Q: A phenylalanine sits in a loop of the target, beside a largely nonpolar helical surface. The protein is succinate dehydrogenase from Rhodobacterales, or possibly one domain of it, and the design is an 81-residue minibinder.

The target sequence is: MRRVTLIIASLAALGACSELSAEGDRIARASAKGVVNGVVANQFPGMNVAPITDCIIDNAAISEVYMIAEAAVVGPTPATSQLILDIAQRPATVECAANTALDSVLLGVR

The starting binder is: QEEKIKRFNEFADRQIKKYAKKGVDPRILRRAFDRAANIVLNGDDEDDEEEDDDDDDDDDLIEELAKFLAPIAQILALNQA

In silico complex, binder last:
Amino acid sequence: MRRVTLIIASLAALGACSELSAEGDRIARASAKGVVNGVVANQFPGMNVAPITDCIIDNAAISEVYMIAEAAVVGPTPATSQLILDIAQRPATVECAANTALDSVLLGVR
Amino acid sequence: QEEKIKRFNEFADRQIKKYAKKGVDPRILRRAFDRAANIVLNGDDEDDEEEDDDDDDDDDLIEELAKFLAPIAQILALNQA
Repeated sequence: MRRVTLIIASLAALGACSELSAEGDRIARASAKGVVNGVVANQFPGMNVAPITDCIIDNAAISEVYMIAEAAVVGPTPATSQLILDIAQRPATVECAANTALDSVLLGVR
Repeated sequence: QEEKIKRFNEFADRQIKKYAKKGVDPRILRRAFDRAANIVLNGDDEDDEEEDDDDDDDDDLIEELAKFLAPIAQILALNQA
């Protein structure tokens, strides 16, 4: 029974939610956003980090979003912070953050 | 370090061209990107105002943009892979 339970839990973590994917993704992104915001604010004190927070979530793989969202329940760890920073370093995340910041300041658009 | 600045400059050039098409002055953006890189590399000062225009009101806009861009410059400085 315990081995079957562990296997089922592992498969669920890898298998992605198929039919509830859109609802689960929204909940996971909302939870992950709180975690990401805390980590980013700690890493870049005194800087305006709102554009980066949104873009990290938008450019994370769904499995990464779920791992970050779980940290909202169990507490963020150094591994959580490293994952968030790894996502932030991706070219797509950097482009997204720069565009969001420039649009907000220069064009008044989001 | 030179490699990190090169990546940031290439990124900045693409953004400046993109926003020039939207009507944003590329000179202002270039100064904002340069200021952001300076903040990350040298802290919150260093380059003096002797080279700046003596009557340029854009300094406040450039500084505001630099505060938004500094996290991006710091992230690109961390991107070593």

How do they meet?

A: That phenylalanine is the target's F44. The binder's third helix lies against it and the surface running from V94 to L106, while the first helix reaches the target's polar E95, N99 and D103. All structures and outcomes here come from computation, and none from measurement. Each variant is compared with the working design, the best so far.

Q: The binder's I75, in the third helix, rests against the target's F44, I52, A88 and Q89. What does I75V do?

A: Predicted affinity is about the same, so isoleucine stays. Valine loses I52 but keeps the other partners, which may be enough. The binder's Y19 also loses a hydrogen bond to the backbone of target N99.

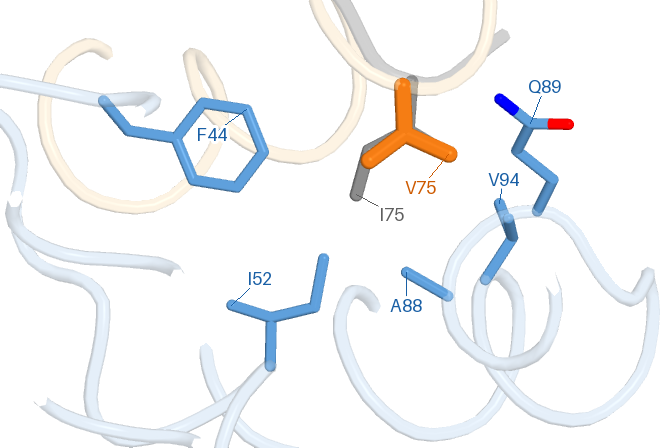
I75V near target F44, I52, A88 and Q89, with the old side chain gray, the new one orange and target residues blue. These views use one predicted model apiece and draw its polar contacts as dashes; the discussion ignores those that don't recur across predictions.

Q: What about F68Q, P71K and I72M together? On the target, F68 touches N48, P51, A101 and V105, P71 meets F44 and M47, and I72 covers A97 and A98.

A: The calculation strongly disfavors this variant, and it is dropped. No reliable binding arrangement emerges. Putting polar and charged groups on a nonpolar face is a plausible cause, but no single edit can be blamed.

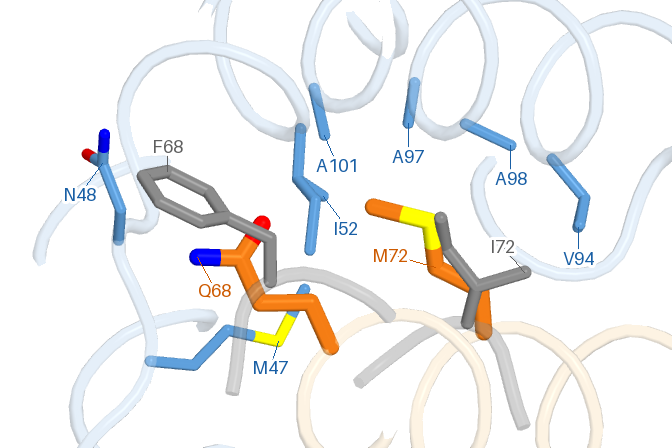
I72M and F68Q, with target residues including N48, A97, A98 and A101.

Q: Q15, in the first helix, hydrogen-bonds to target E95, and Q80, in the binder's tail, has no lasting contact. How do Q15K and Q80P fare with F68A, which removes the ring lying between target N48 and V105?

A: Predicted affinity is higher, and all three edits enter the working design. K15 forms a salt bridge with the target's E95, hydrogen-bonds to N99 and leans on L102. A68 keeps only target N48, and the binder's F11 loses touch with E95. The new charge pair may outweigh the lost packing, though the edits are not separated here.

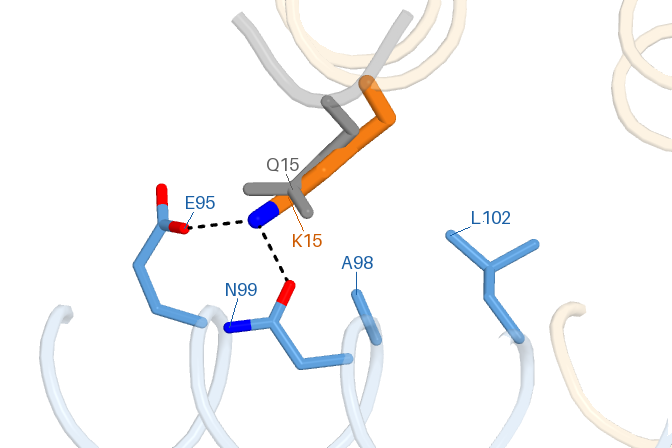
Q15K beside target E95, A98, N99 and L102.

Q: And E64Q, L76M and N79L? E64 lies against target V105, while L76 and N79 only graze target V94 and Q89, respectively.

A: The calculation sees little difference, and the edits are not kept. L79 settles against Q89, Q64 only brushes V105, and M76 stays marginal at V94. Small gains and losses may cancel.

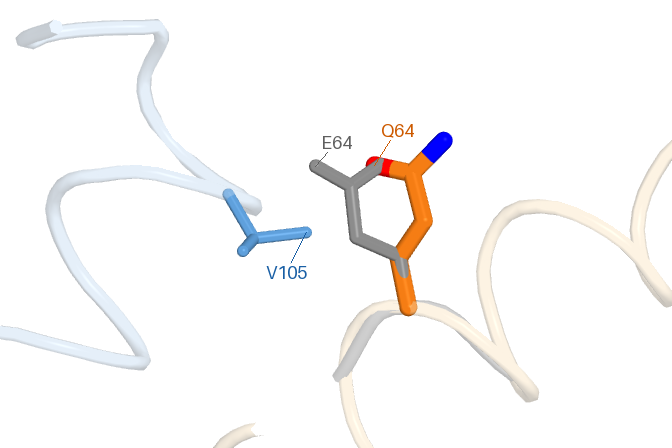
E64Q next to target V105.

Q: What if N79L comes alone, at that tail position skimming target Q89?

A: Predicted affinity holds level, so N79 remains. Leucine makes fuller contact with Q89, and the binder's L76 closes on target V94. Nonpolar contact with a polar side chain at the edge seems to add little.

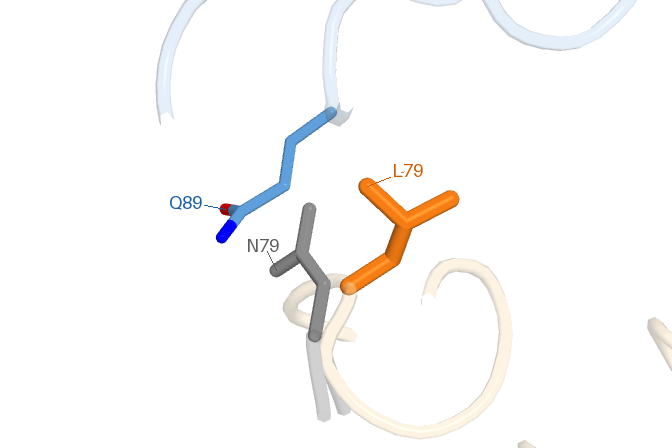
N79L next to target Q89.

Q: In the first helix, F11 covers target V94 and A98. In the third, K67 shares a backbone hydrogen bond with target N48, and L69 touches target L102. What comes of F11Q, K67R and L69F?

A: They are predicted to destabilize the complex and are set aside. Q11 hydrogen-bonds to target E95, R67 retains the backbone bond, and F69 meets A98 instead of L102. The binder's Y19 shifts its packing from target D103 to L106. Disturbed nonpolar packing could be the cost, but each edit's share is unclear.

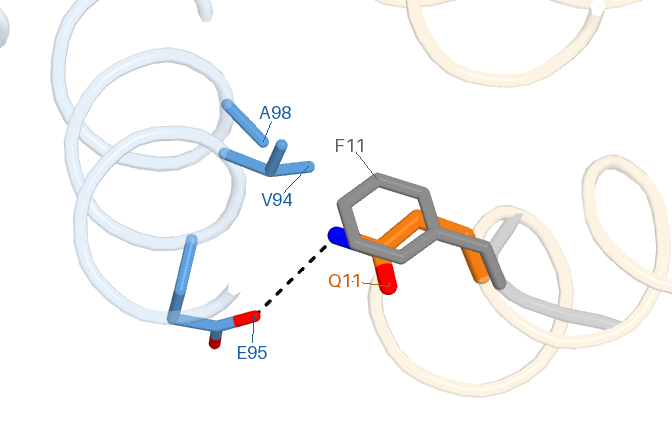
F11Q with target V94, E95 and A98.

Q: How about K18Y, L29V and A68L? K18 brushes target N99, L29 in the second helix contacts target L106, and A68 sits against target N48.

A: This variant is neither favored nor disfavored by the calculation, so the working design stands. L68 reaches the target's N48, P51 and A101, and the binder's Y19, F33 and L65 gain contacts. However, Y18 has no stable partner and V29 only skims target L102 and L106, which may offset those gains.

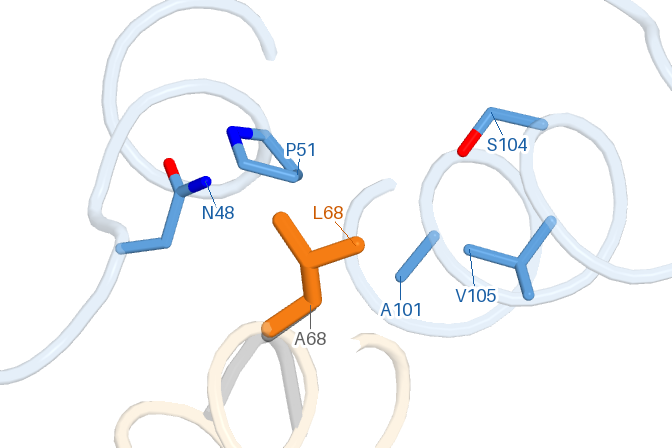
A68L among target N48, P51, A101, S104 and V105.

Q: Suppose the edits are F11R, I39D and L65M. F11 lies over target V94 and A98, I39 in the second helix just reaches target M47, and L65 in the third presses on target V105 and L106.

A: Predicted affinity is far lower, and none is adopted. The complex cannot be modelled with confidence, so the new contacts are unknown. Charges replacing two hydrophobic residues might upset the interface or the binder's own fold.

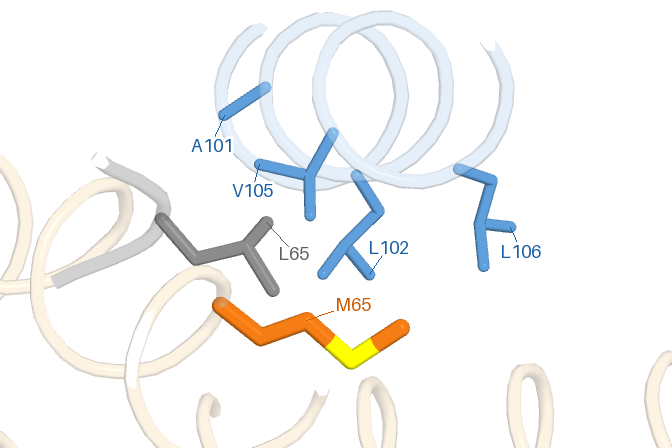
L65M with target A101, L102, V105 and L106.

Q: What happens with L65P, I72Q and Q74K? These third-helix positions contact the target at V105 and L106, at A97 and A98, and at F44, respectively.

A: The combination is heavily disfavored by the calculation and is discarded, again with no trustworthy placement. Proline can break a helix because it lacks a backbone amide hydrogen, and glutamine is a poor match for an alanine surface. Either could contribute.

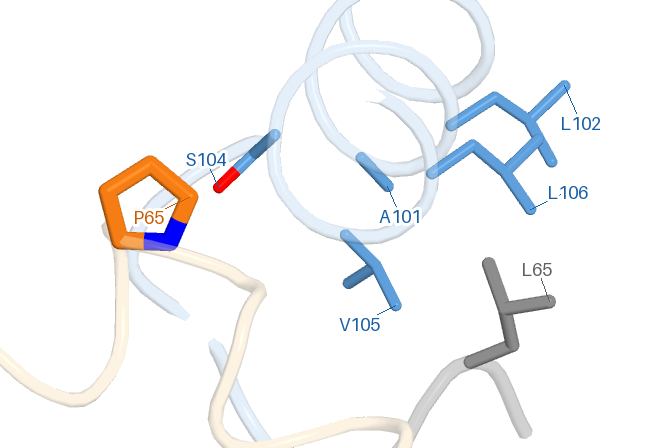
L65P, with the variant laid onto the earlier design's pose, near target A101, L102, V105 and L106.

Q: Take F11E, L61M and E64D. F11 meets target V94 and A98, while third-helix L61 and E64 touch target L106 and V105, respectively. What is the result?

A: There is no real change in predicted affinity, and nothing carries forward. E11 sits near the like-charged target E95, M61 grazes V105 and L106, and D64 holds V105. The binder's F33 and L76 gain contact with target L102 and V94, perhaps compensating. The ring at position 11 appears dispensable.

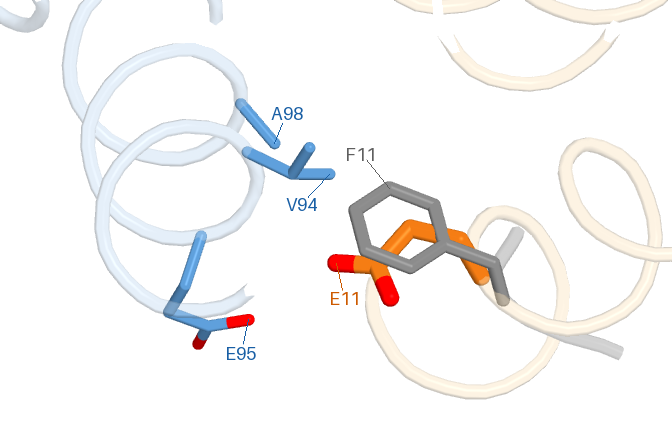
F11E near target V94, E95 and A98.

Q: And F11L alone, replacing that same ring over target V94 and A98?

A: This edit is predicted to stabilize the complex, and it joins the working design. L11 touches only A98, while the binder's F33 picks up target L102 and its L76 picks up V94. A smaller nonpolar side chain may let the helices settle without placing a negative charge beside target E95.

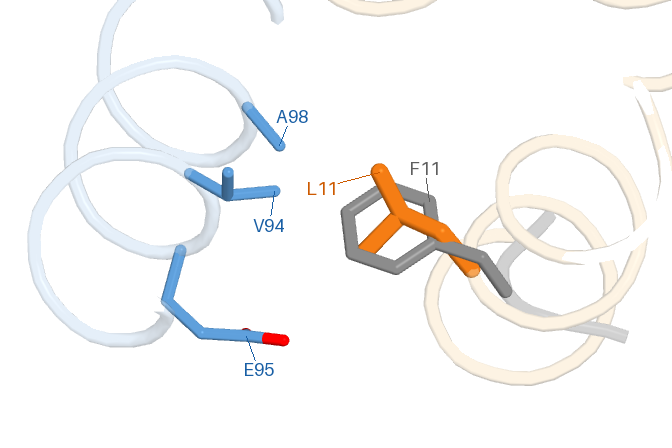
F11L beside target V94, E95 and A98.

Q: What do E64M, L69W and I75F do? E64 contacts target V105, L69 meets target L102, and I75 nestles among target F44, I52, A88 and Q89.

A: Predicted affinity falls sharply, so they are left out. M64 keeps V105, W69 adds target A98, and F75 trades Q89 for target L85. The binder's L11 gains target V94, but K67 and A68 both lose target N48, backbone hydrogen bond included. The bulky rings may lever the third helix away from that loop.

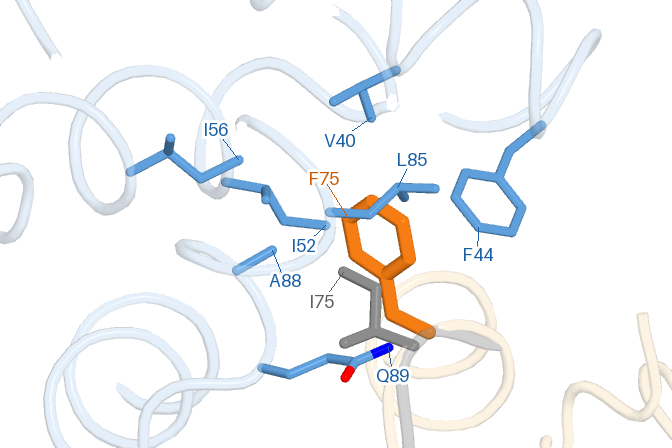
I75F amid target residues including F44, I52, L85, A88 and Q89.

Q: A36, in the binder's second helix, makes no consistent contact with the target. How does A36R fare?

A: It is predicted to destabilize the complex greatly, and alanine stays. Arginine finds no steady partner either. The binder's P71, Q74 and L78 gain target I52, M47 and F44, respectively, but F33 loses target L102, and K67 and A68 again let go of target N48. A long charged side chain may disturb how the binder's helices fit together, shifting the interface indirectly.

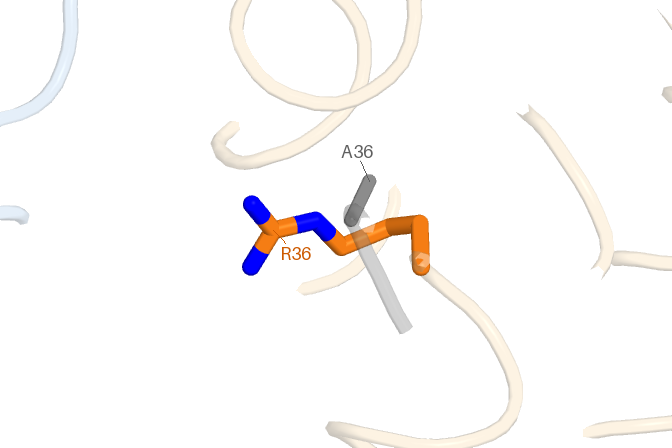
A36R, with no target residue close enough to be drawn.

Q: E2, at the start of the binder's first helix, also has no regular partner on the target. What about E2P?

A: The calculation favors it, so P2 becomes part of the working design. Proline makes no lasting target contact, and the binder's F33 loses target L102, so the contacts do not explain the gain. Proline often suits the first turn of a helix, which is one possible reason.

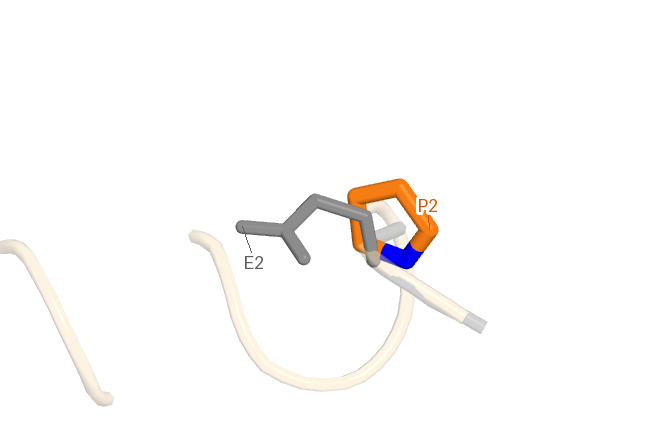
E2P, with no target residue near enough to appear.

Q: The binder's K15 has its salt bridge to target E95, a hydrogen bond to N99 and contact with L102. What does K15M change?

A: Predicted affinity is lower, and lysine is retained. Methionine lies against the target's E95, A98 and L102, and the binder's L11 gains target V94, but the salt bridge and hydrogen bond are gone. This single edit suggests that lysine's charged tip supplies something extra packing cannot replace.

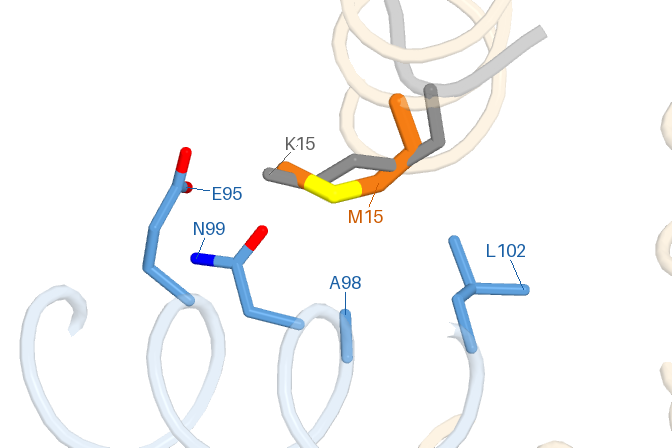
K15M with target E95, A98, N99 and L102.

Q: The binder's N79 still only brushes target Q89. How does N79L do in the present working design?

A: Here it is disfavored by the calculation, and asparagine stays. Leucine rests on Q89 just as it does where the edit is neutral, so that contact does not account for the difference. The binder now carries L11 and P2, and an edit's effect may depend on that background.

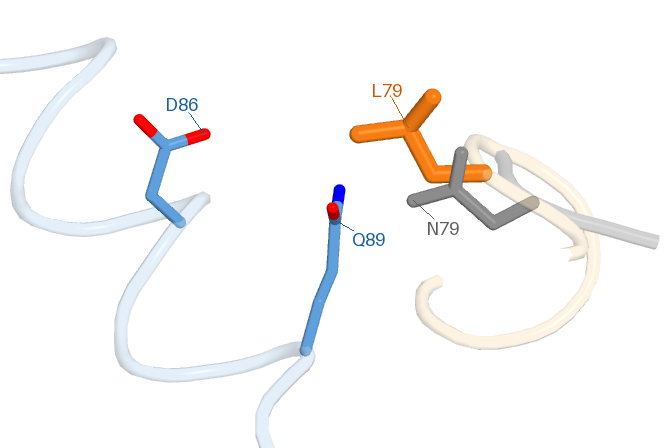
N79L near target D86 and Q89.

Q: Which design comes out best overall?

A: The one carrying E2P, F11L, Q15K, F68A and Q80P. Its predicted affinity is far higher than that of the starting binder, and its interface is modelled with confidence.

Its sequence is: QPEKIKRFNELADRKIKKYAKKGVDPRILRRAFDRAANIVLNGDDEDDEEEDDDDDDDDDLIEELAKALAPIAQILALNPA

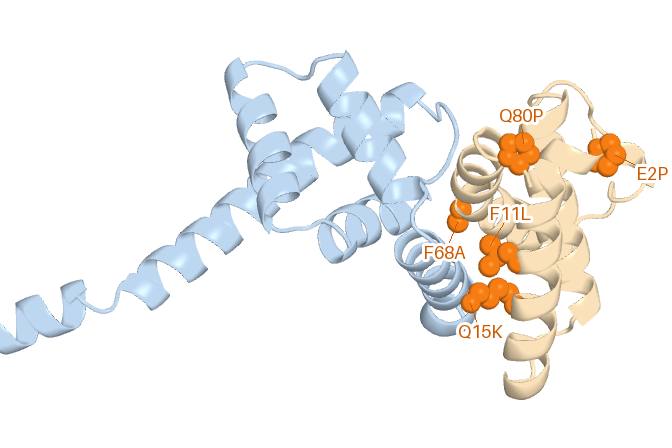
The whole final complex, with the target pale blue, the binder pale orange and side chains that differ from the start as orange spheres.

Q: So what does this target want from a binder?

A: The predictions favor a mostly nonpolar third helix with side chains of modest size. The binder's L61, L65 and L69 cover the target's L102, V105 and L106, helped by binder V24 and L29. I72 and L76 lie over target A97, A98 and V94. A70, P71 and I75 engage the target loop bearing F44 and M47, with valine tolerated at binder position 75. Alanine suffices at 68, beside the backbone hydrogen bond from K67 to target N48.

On the first helix, they favor leucine over phenylalanine at 11, and lysine at 15, facing target E95 and N99. In the final model, the binder's R14 also pairs with E95, while K18 and Y19 hydrogen-bond to target N99 and D103. Proline is favored at position 2, away from the interface.

They disfavor methionine at 15, arginine at 36 and, in the final background, leucine at 79. On the less certain evidence of combined edits, they also argue against large rings at 69 and 75, polar or charged replacements at 71 and 72, and proline at 65. Added contact alone does not reliably raise predicted affinity, especially when the hold on target N48 is lost.